Scientist: The target is the UPF0125 protein PCNPT3_07540 from Alteromonadales: MSEMIDIEVVYGLPHKQVLLSVSVPEGSSIEQSLHLSGITQHFPQIIISEAKVGIFSRIEKLDYTLKAGDRIEIYRPLTADPKEMRKLRAAKMAQKNK

The starting nanobody is: QVQLVESGGGVVQPGRSLRLSCAASGFTSDTILMGWYRQAPGKQRELVASIIINEGHANYADSVKGRFTISRDNSKNTMYLQMNSLKPEDTAVYYCAKYDRITPPRLEAYWGQGTQVTVSS

The predicted pose of the binder on its target:
Amino acid sequence: MSEMIDIEVVYGLPHKQVLLSVSVPEGSSIEQSLHLSGITQHFPQIIISEAKVGIFSRIEKLDYTLKAGDRIEIYRPLTADPKEMRKLRAAKMAQKNK
Amino acid sequence: QVQLVESGGGVVQPGRSLRLSCAASGFTSDTILMGWYRQAPGKQRELVASIIINEGHANYADSVKGRFTISRDNSKNTMYLQMNSLKPEDTAVYYCAKYDRITPPRLEAYWGQGTQVTVSS
Repeated sequence: MSEMIDIEVVYGLPHKQVLLSVSVPEGSSIEQSLHLSGITQHFPQIIISEAKVGIFSRIEKLDYTLKAGDRIEIYRPLTADPKEMRKLRAAKMAQKNK
Repeated sequence: QVQLVESGGGVVQPGRSLRLSCAASGFTSDTILMGWYRQAPGKQRELVASIIINEGHANYADSVKGRFTISRDNSKNTMYLQMNSLKPEDTAVYYCAKYDRITPPRLEAYWGQGTQVTVSS
């Protein structure tokens, strides 16, 4: 019997933030888990294949295999608008340098 | 109810190929993920490959990347696993799994009975 693991997905805009609790099959990647989570139903502008993601503030690749209890953090430049993505990256870099 | 029937298993020599099929019966409008798992004697069941139904995104265990390909026939609720360059380490019972979204965010898993794949010289 395949085991399910519990993970979280968090994403937010300045005035709307969502934390999803998701059960996914063991062996699931970040990318597959984002598809399973329904996050794009909350934020249709997210393009999962281009998303910048992390686990507990560590940048990770979309093919990272999740462990139970992981929290996937989706960084804001997930919109299809390249201008907004540059703004989000610049803000993130300023935050990290502090 | 939902039934999953695997086929295509057998005994083959190393380096050869097999194609597994998983036929699902029952309505599938709620299915979001299908996959193949395997269990070798004395080991825990492990993911081999999975595919998101409406997105088509496939995920593979590192041990099979480049050798196995998961695919699906959208017109027939059927999933396939093409297994190339088979190794003795691939010997296991292979199970088909189907994951339906019944009550968000919960998924309900359905399993086949398994098909044996044996790779030996």

Where does it sit?

Colleague: Against the target helix bearing E31, Q32, H35 and L36, and nearby target residues S2, M4, P25 and G27. Numbering runs sequentially along each chain, without an antibody scheme. All structures and outcomes here are computed predictions, not measurements.

Scientist: What does N59L do, in the binder's CDR2?

Colleague: It underperforms in silico. N59 hydrogen-bonds to the backbone of target G27 and rests against Q32. Leucine's side chain cannot make that bond, which may matter here, but the candidate has no reliable pose to inspect.

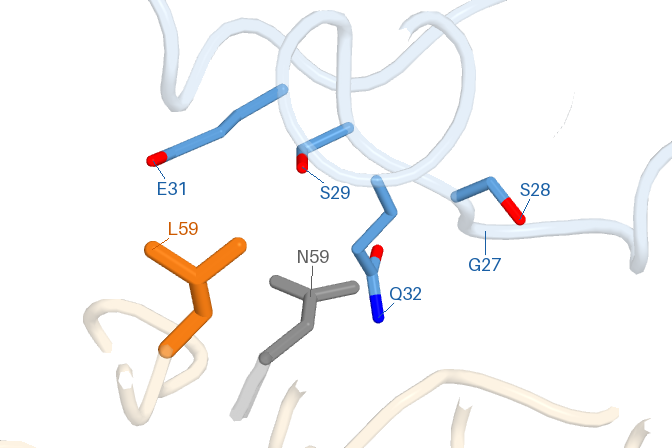
N59L near target G27 and Q32, with the old side chain gray, the new one orange and target residues blue. Each close-up shows one of several predicted models, with close polar atoms joined by dashes; the text goes by what most predictions agree on, which may be fewer bonds.

Scientist: And Y99T, in CDR3?

Colleague: It is predicted to bind worse. Y99 covers target M4 and P25 and hydrogen-bonds to S2. Threonine is probably too short to fill that space, though its placement is uncertain.

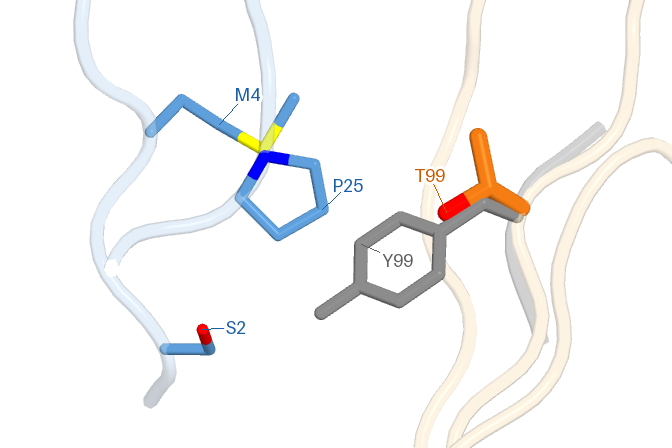
Y99T laid onto the parent's pose, by target S2, M4 and P25.

Scientist: How about I52V/Y99F/R101K?

Colleague: That underperforms in silico, with no dependable pose. In the parent, I52 of CDR2 touches target Q32, H35 and L36, while R101 of CDR3 hydrogen-bonds to the L36 backbone. Both change as Y99 loses its hydroxyl, so blame cannot be assigned.

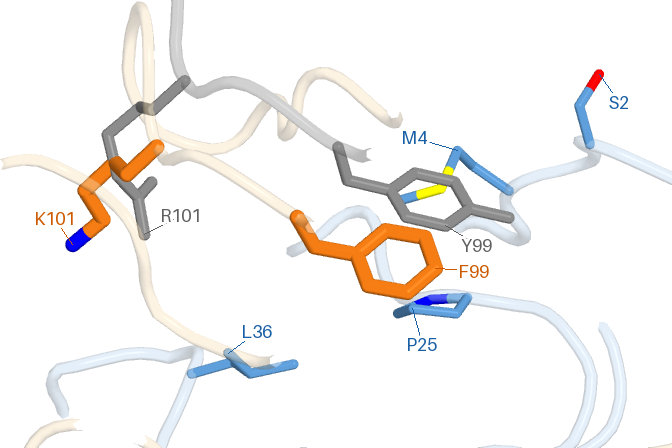
Y99F and R101K with target S2, M4, P25 and L36.

Scientist: What about I52S alone?

Colleague: Predicted binding is worse, and the pose is unresolved. Small, polar serine probably cannot replace isoleucine's nonpolar contact with the target helix.

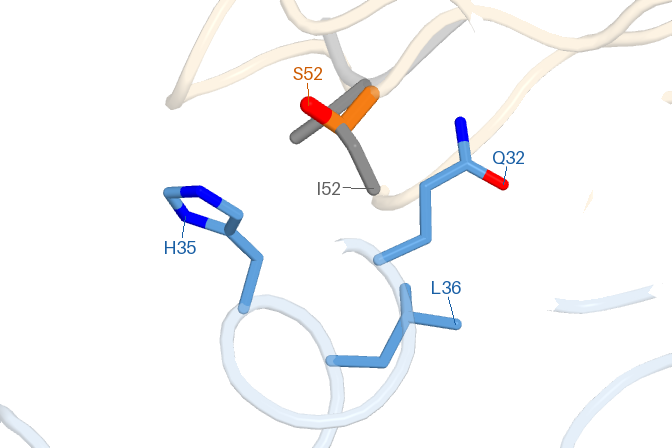
I52S laid onto the parent's pose, beside target Q32, H35 and L36.

Scientist: And I32E/L33F/I52F?

Colleague: It underperforms in silico, so the starting design remains the parent. Binder I32 and L33, in CDR1, join I52 around target L36. A charge and two rings may fit poorly there, but without a trustworthy pose that is conjecture.

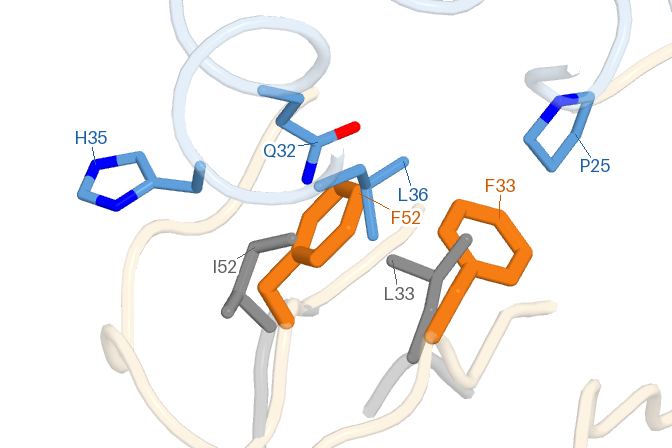
I52F and L33F laid onto the parent's pose, near target P25, Q32, H35 and L36.

Scientist: What happens with N59L/Y99F/P104I?

Colleague: It outperforms the parent by a wide margin in silico. In CDR3, P104 has no steady contact, whereas I104 reaches target L20, G38 and Q41. L59 still meets target Q32, and F99 still covers M4 and P25, although both positions lose their hydrogen bonds. Binder R101 gains a bond to the target H35 backbone, and some neighboring packing shifts.

The added nonpolar surface may outweigh the lost bonds, but no replacement earns sole credit. All three carry forward, including N59L, which is unfavorable alone.

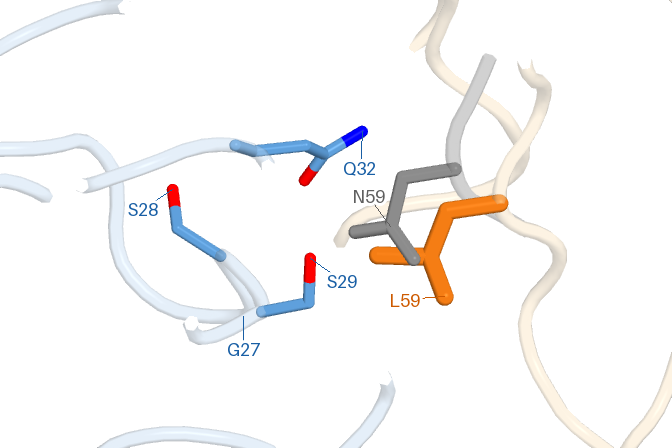
N59L beside target G27, S28, S29 and Q32.

Scientist: On that parent, what does I52V do?

Colleague: It is predicted to bind far better, and becomes the parent. I52 touches target E31, Q32 and H35, while V52 touches only H35. A few peripheral contacts go, but binder framework Y37 now meets target P25 and hydrogen-bonds to S28 and Q32. Trimming one carbon while staying nonpolar plausibly lets the framework settle closer.

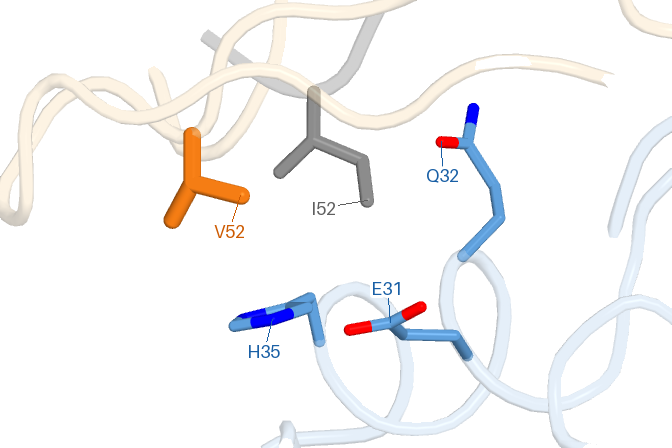
I52V with target E31, Q32 and H35.

Scientist: How does I32L/E55T/L59I fare?

Colleague: Far worse, in predicted binding. Binder positions 32 and 55 lose their glancing contact with target H35, while I59 touches E31 and Q32. Farther off, binder L33 leaves target Q32, and I104 leaves L20 and G38. Those indirect losses may explain more than the local ones.

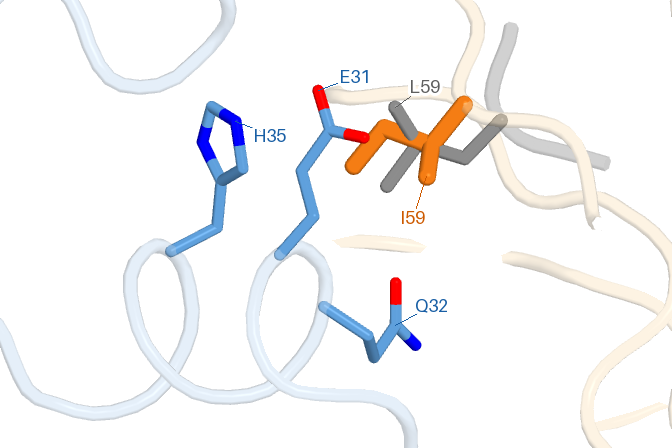
L59I with target E31, Q32 and H35.

Scientist: And V52T/E55T/L59N, all in CDR2?

Colleague: The candidate underperforms badly in silico and has no reliable pose. The parent's V52 lies against target H35, and L59 against E31. Making both polar may spoil that packing, though E55T could contribute.

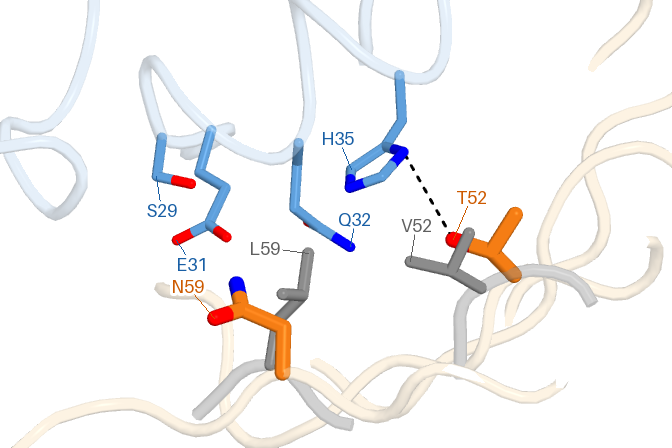
L59N and V52T near target E31, Q32 and H35.

Scientist: What about L107Y, in CDR3?

Colleague: It outperforms the parent in silico and is carried forward. Leucine touches target L36. Tyrosine keeps that contact, reaches the strand at S23 and hydrogen-bonds to its backbone, so the ring appears to bridge helix and strand. Binder P105 also gains contact with target S37, and I32 and R101 with H35, while framework Q44 loses a hydrogen bond to target E26.

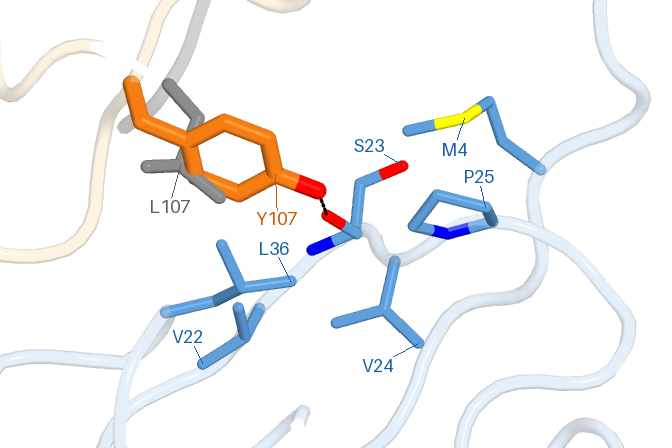
L107Y among target M4, S23, V24 and L36.

Scientist: And S50H, in CDR2?

Colleague: It is predicted to bind much worse. S50 hydrogen-bonds to target Q32, whereas histidine bonds to E31 and lies against both. Binder H57 gains contacts too, but I104 loses target L20. The larger side chain may displace the binder, so new contacts need not mean a better fit.

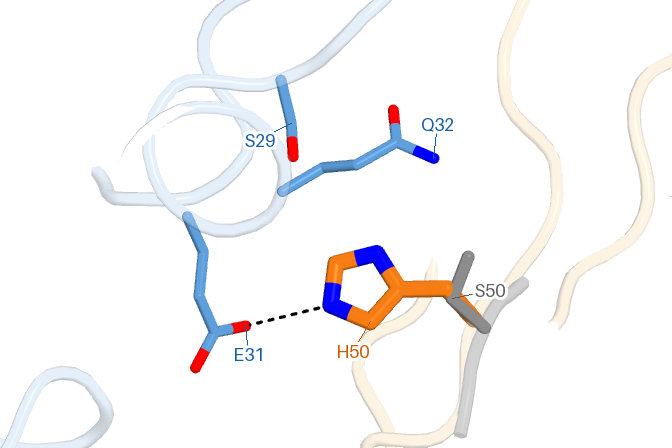
S50H near target S29, E31 and Q32, with the old binder laid onto the new pose.

Scientist: What does Y107F change?

Colleague: It performs about the same in silico, so the parent keeps Y107. Phenylalanine loses the hydrogen bond but retains target S23 and L36 and adds M4 and V24, while binder W111 gains a bond to target S2. The hydroxyl seems dispensable, or else the new contacts compensate.

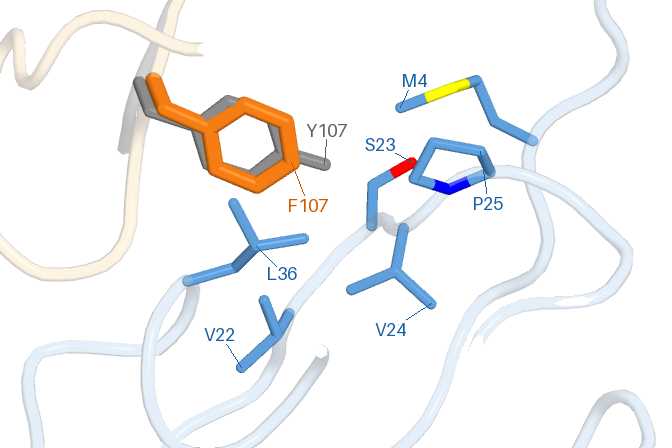
Y107F among target M4, S23, V24 and L36.

Scientist: How about R101Y/I104A/P105S?

Colleague: That underperforms in silico. R101's bonds to the backbone of target H35 and L36 disappear, as does P105's packing against L20, V22 and S37. A104 lacks isoleucine's reach to target L20 and G38 and, like Y101, only grazes Q41. CDR3 appears to lose much of its hold, though the three effects cannot be separated.

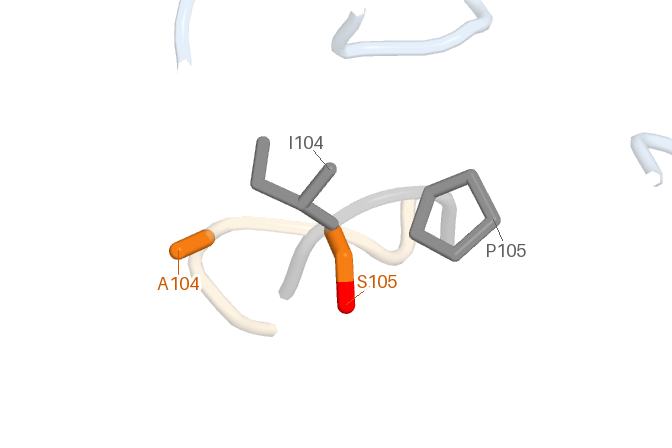
I104A and P105S, with the old binder laid onto the new pose.

Scientist: And Y107E?

Colleague: Predicted binding is far worse. Glutamate keeps target L36 but loses both the packing and the hydrogen bond at S23. A carboxylate probably pays heavily for shedding water beside this largely nonpolar patch.

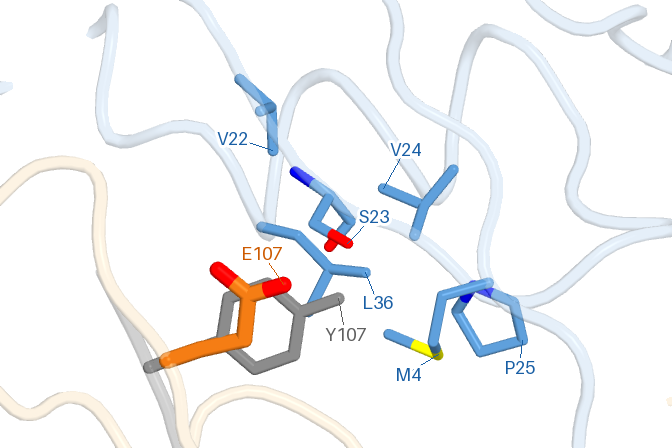
Y107E among target M4, S23, V24 and L36.

Scientist: What about the opposite charge, Y107R?

Colleague: It also underperforms sharply in silico. No dependable pose shows what replaces tyrosine's contacts with target S23 and L36, but the two results suggest this patch disfavors either charge.

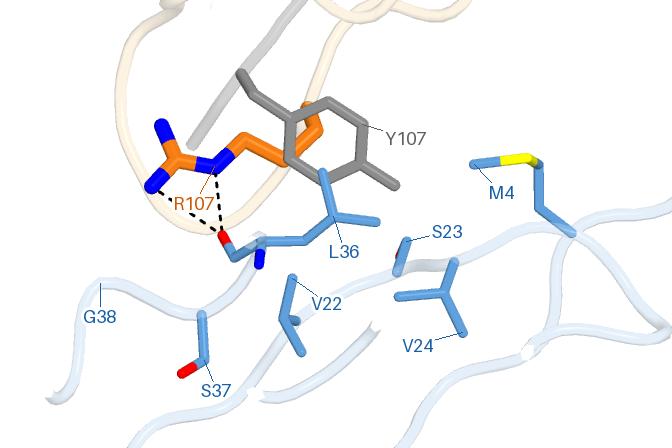
Y107R near target V22, S23, L36 and S37.

Scientist: And S50N/E55A/Y107L?

Colleague: It is predicted to bind far worse, and its placement is uncertain. It alters the serine that bonds to target Q32, shortens a glutamate that brushes H35 and removes the ring that reaches S23. The earlier comparison of leucine with tyrosine suggests position 107 accounts for some of the loss.

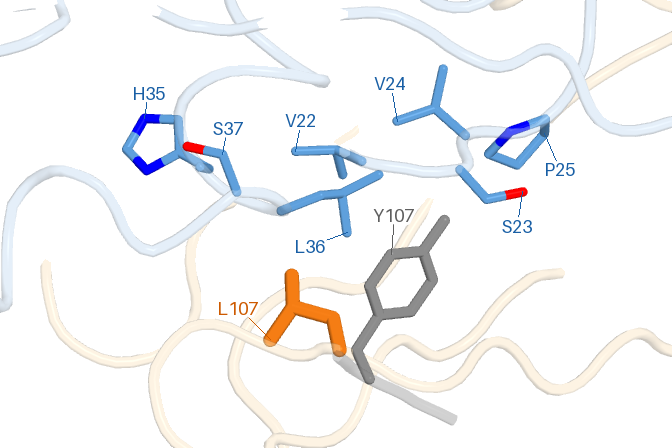
Y107L laid onto the parent's pose, near target S23, V24 and L36.

Scientist: Which design comes out best overall?

Colleague: The one carrying I52V/N59L/Y99F/P104I/L107Y, which far outperforms the start in silico and has a confidently predicted interface: QVQLVESGGGVVQPGRSLRLSCAASGFTSDTILMGWYRQAPGKQRELVASIVINEGHALYADSVKGRFTISRDNSKNTMYLQMNSLKPEDTAVYYCAKFDRITIPRYEAYWGQGTQVTVSS

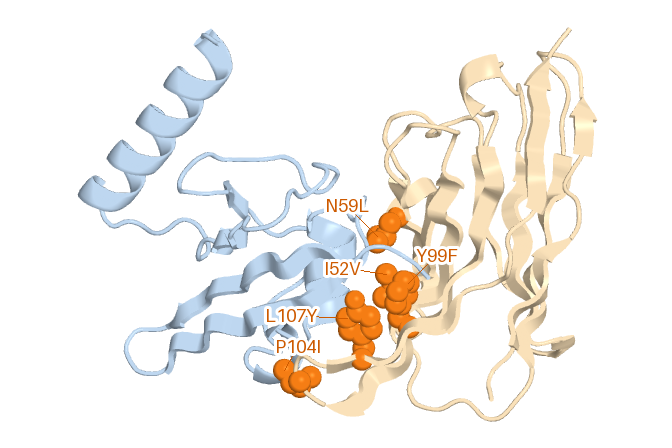
The whole final complex, with the target pale blue, the binder pale orange and side chains that differ from the start as orange spheres.

Scientist: So what does this target want from a binder?

Colleague: The predictions favor compact side chains against its helix and broader nonpolar packing from CDR3. At binder position 52, valine beats isoleucine in the improved background, while serine does poorly in the starting one. Position 50 favors serine over histidine, and position 107 favors an uncharged aromatic ring spanning target S23 and L36.

Other preferences rest on combined replacements or modelled contacts. Binder L59 lies against target E31 and Q32, F99 covers P25 and L36, and I104 and P105 gather around target L20. Hydrogen bonds run from binder Y37 and S50 to target Q32, and from R101 to the backbone of H35 and L36.

The predictions argue against charge at 107, bulk at 50, making 52 and 59 polar together, and stripping the CDR3 contacts. They also favor judging each replacement in context, since N59L and I52V both appear in losing candidates as well as in the best design.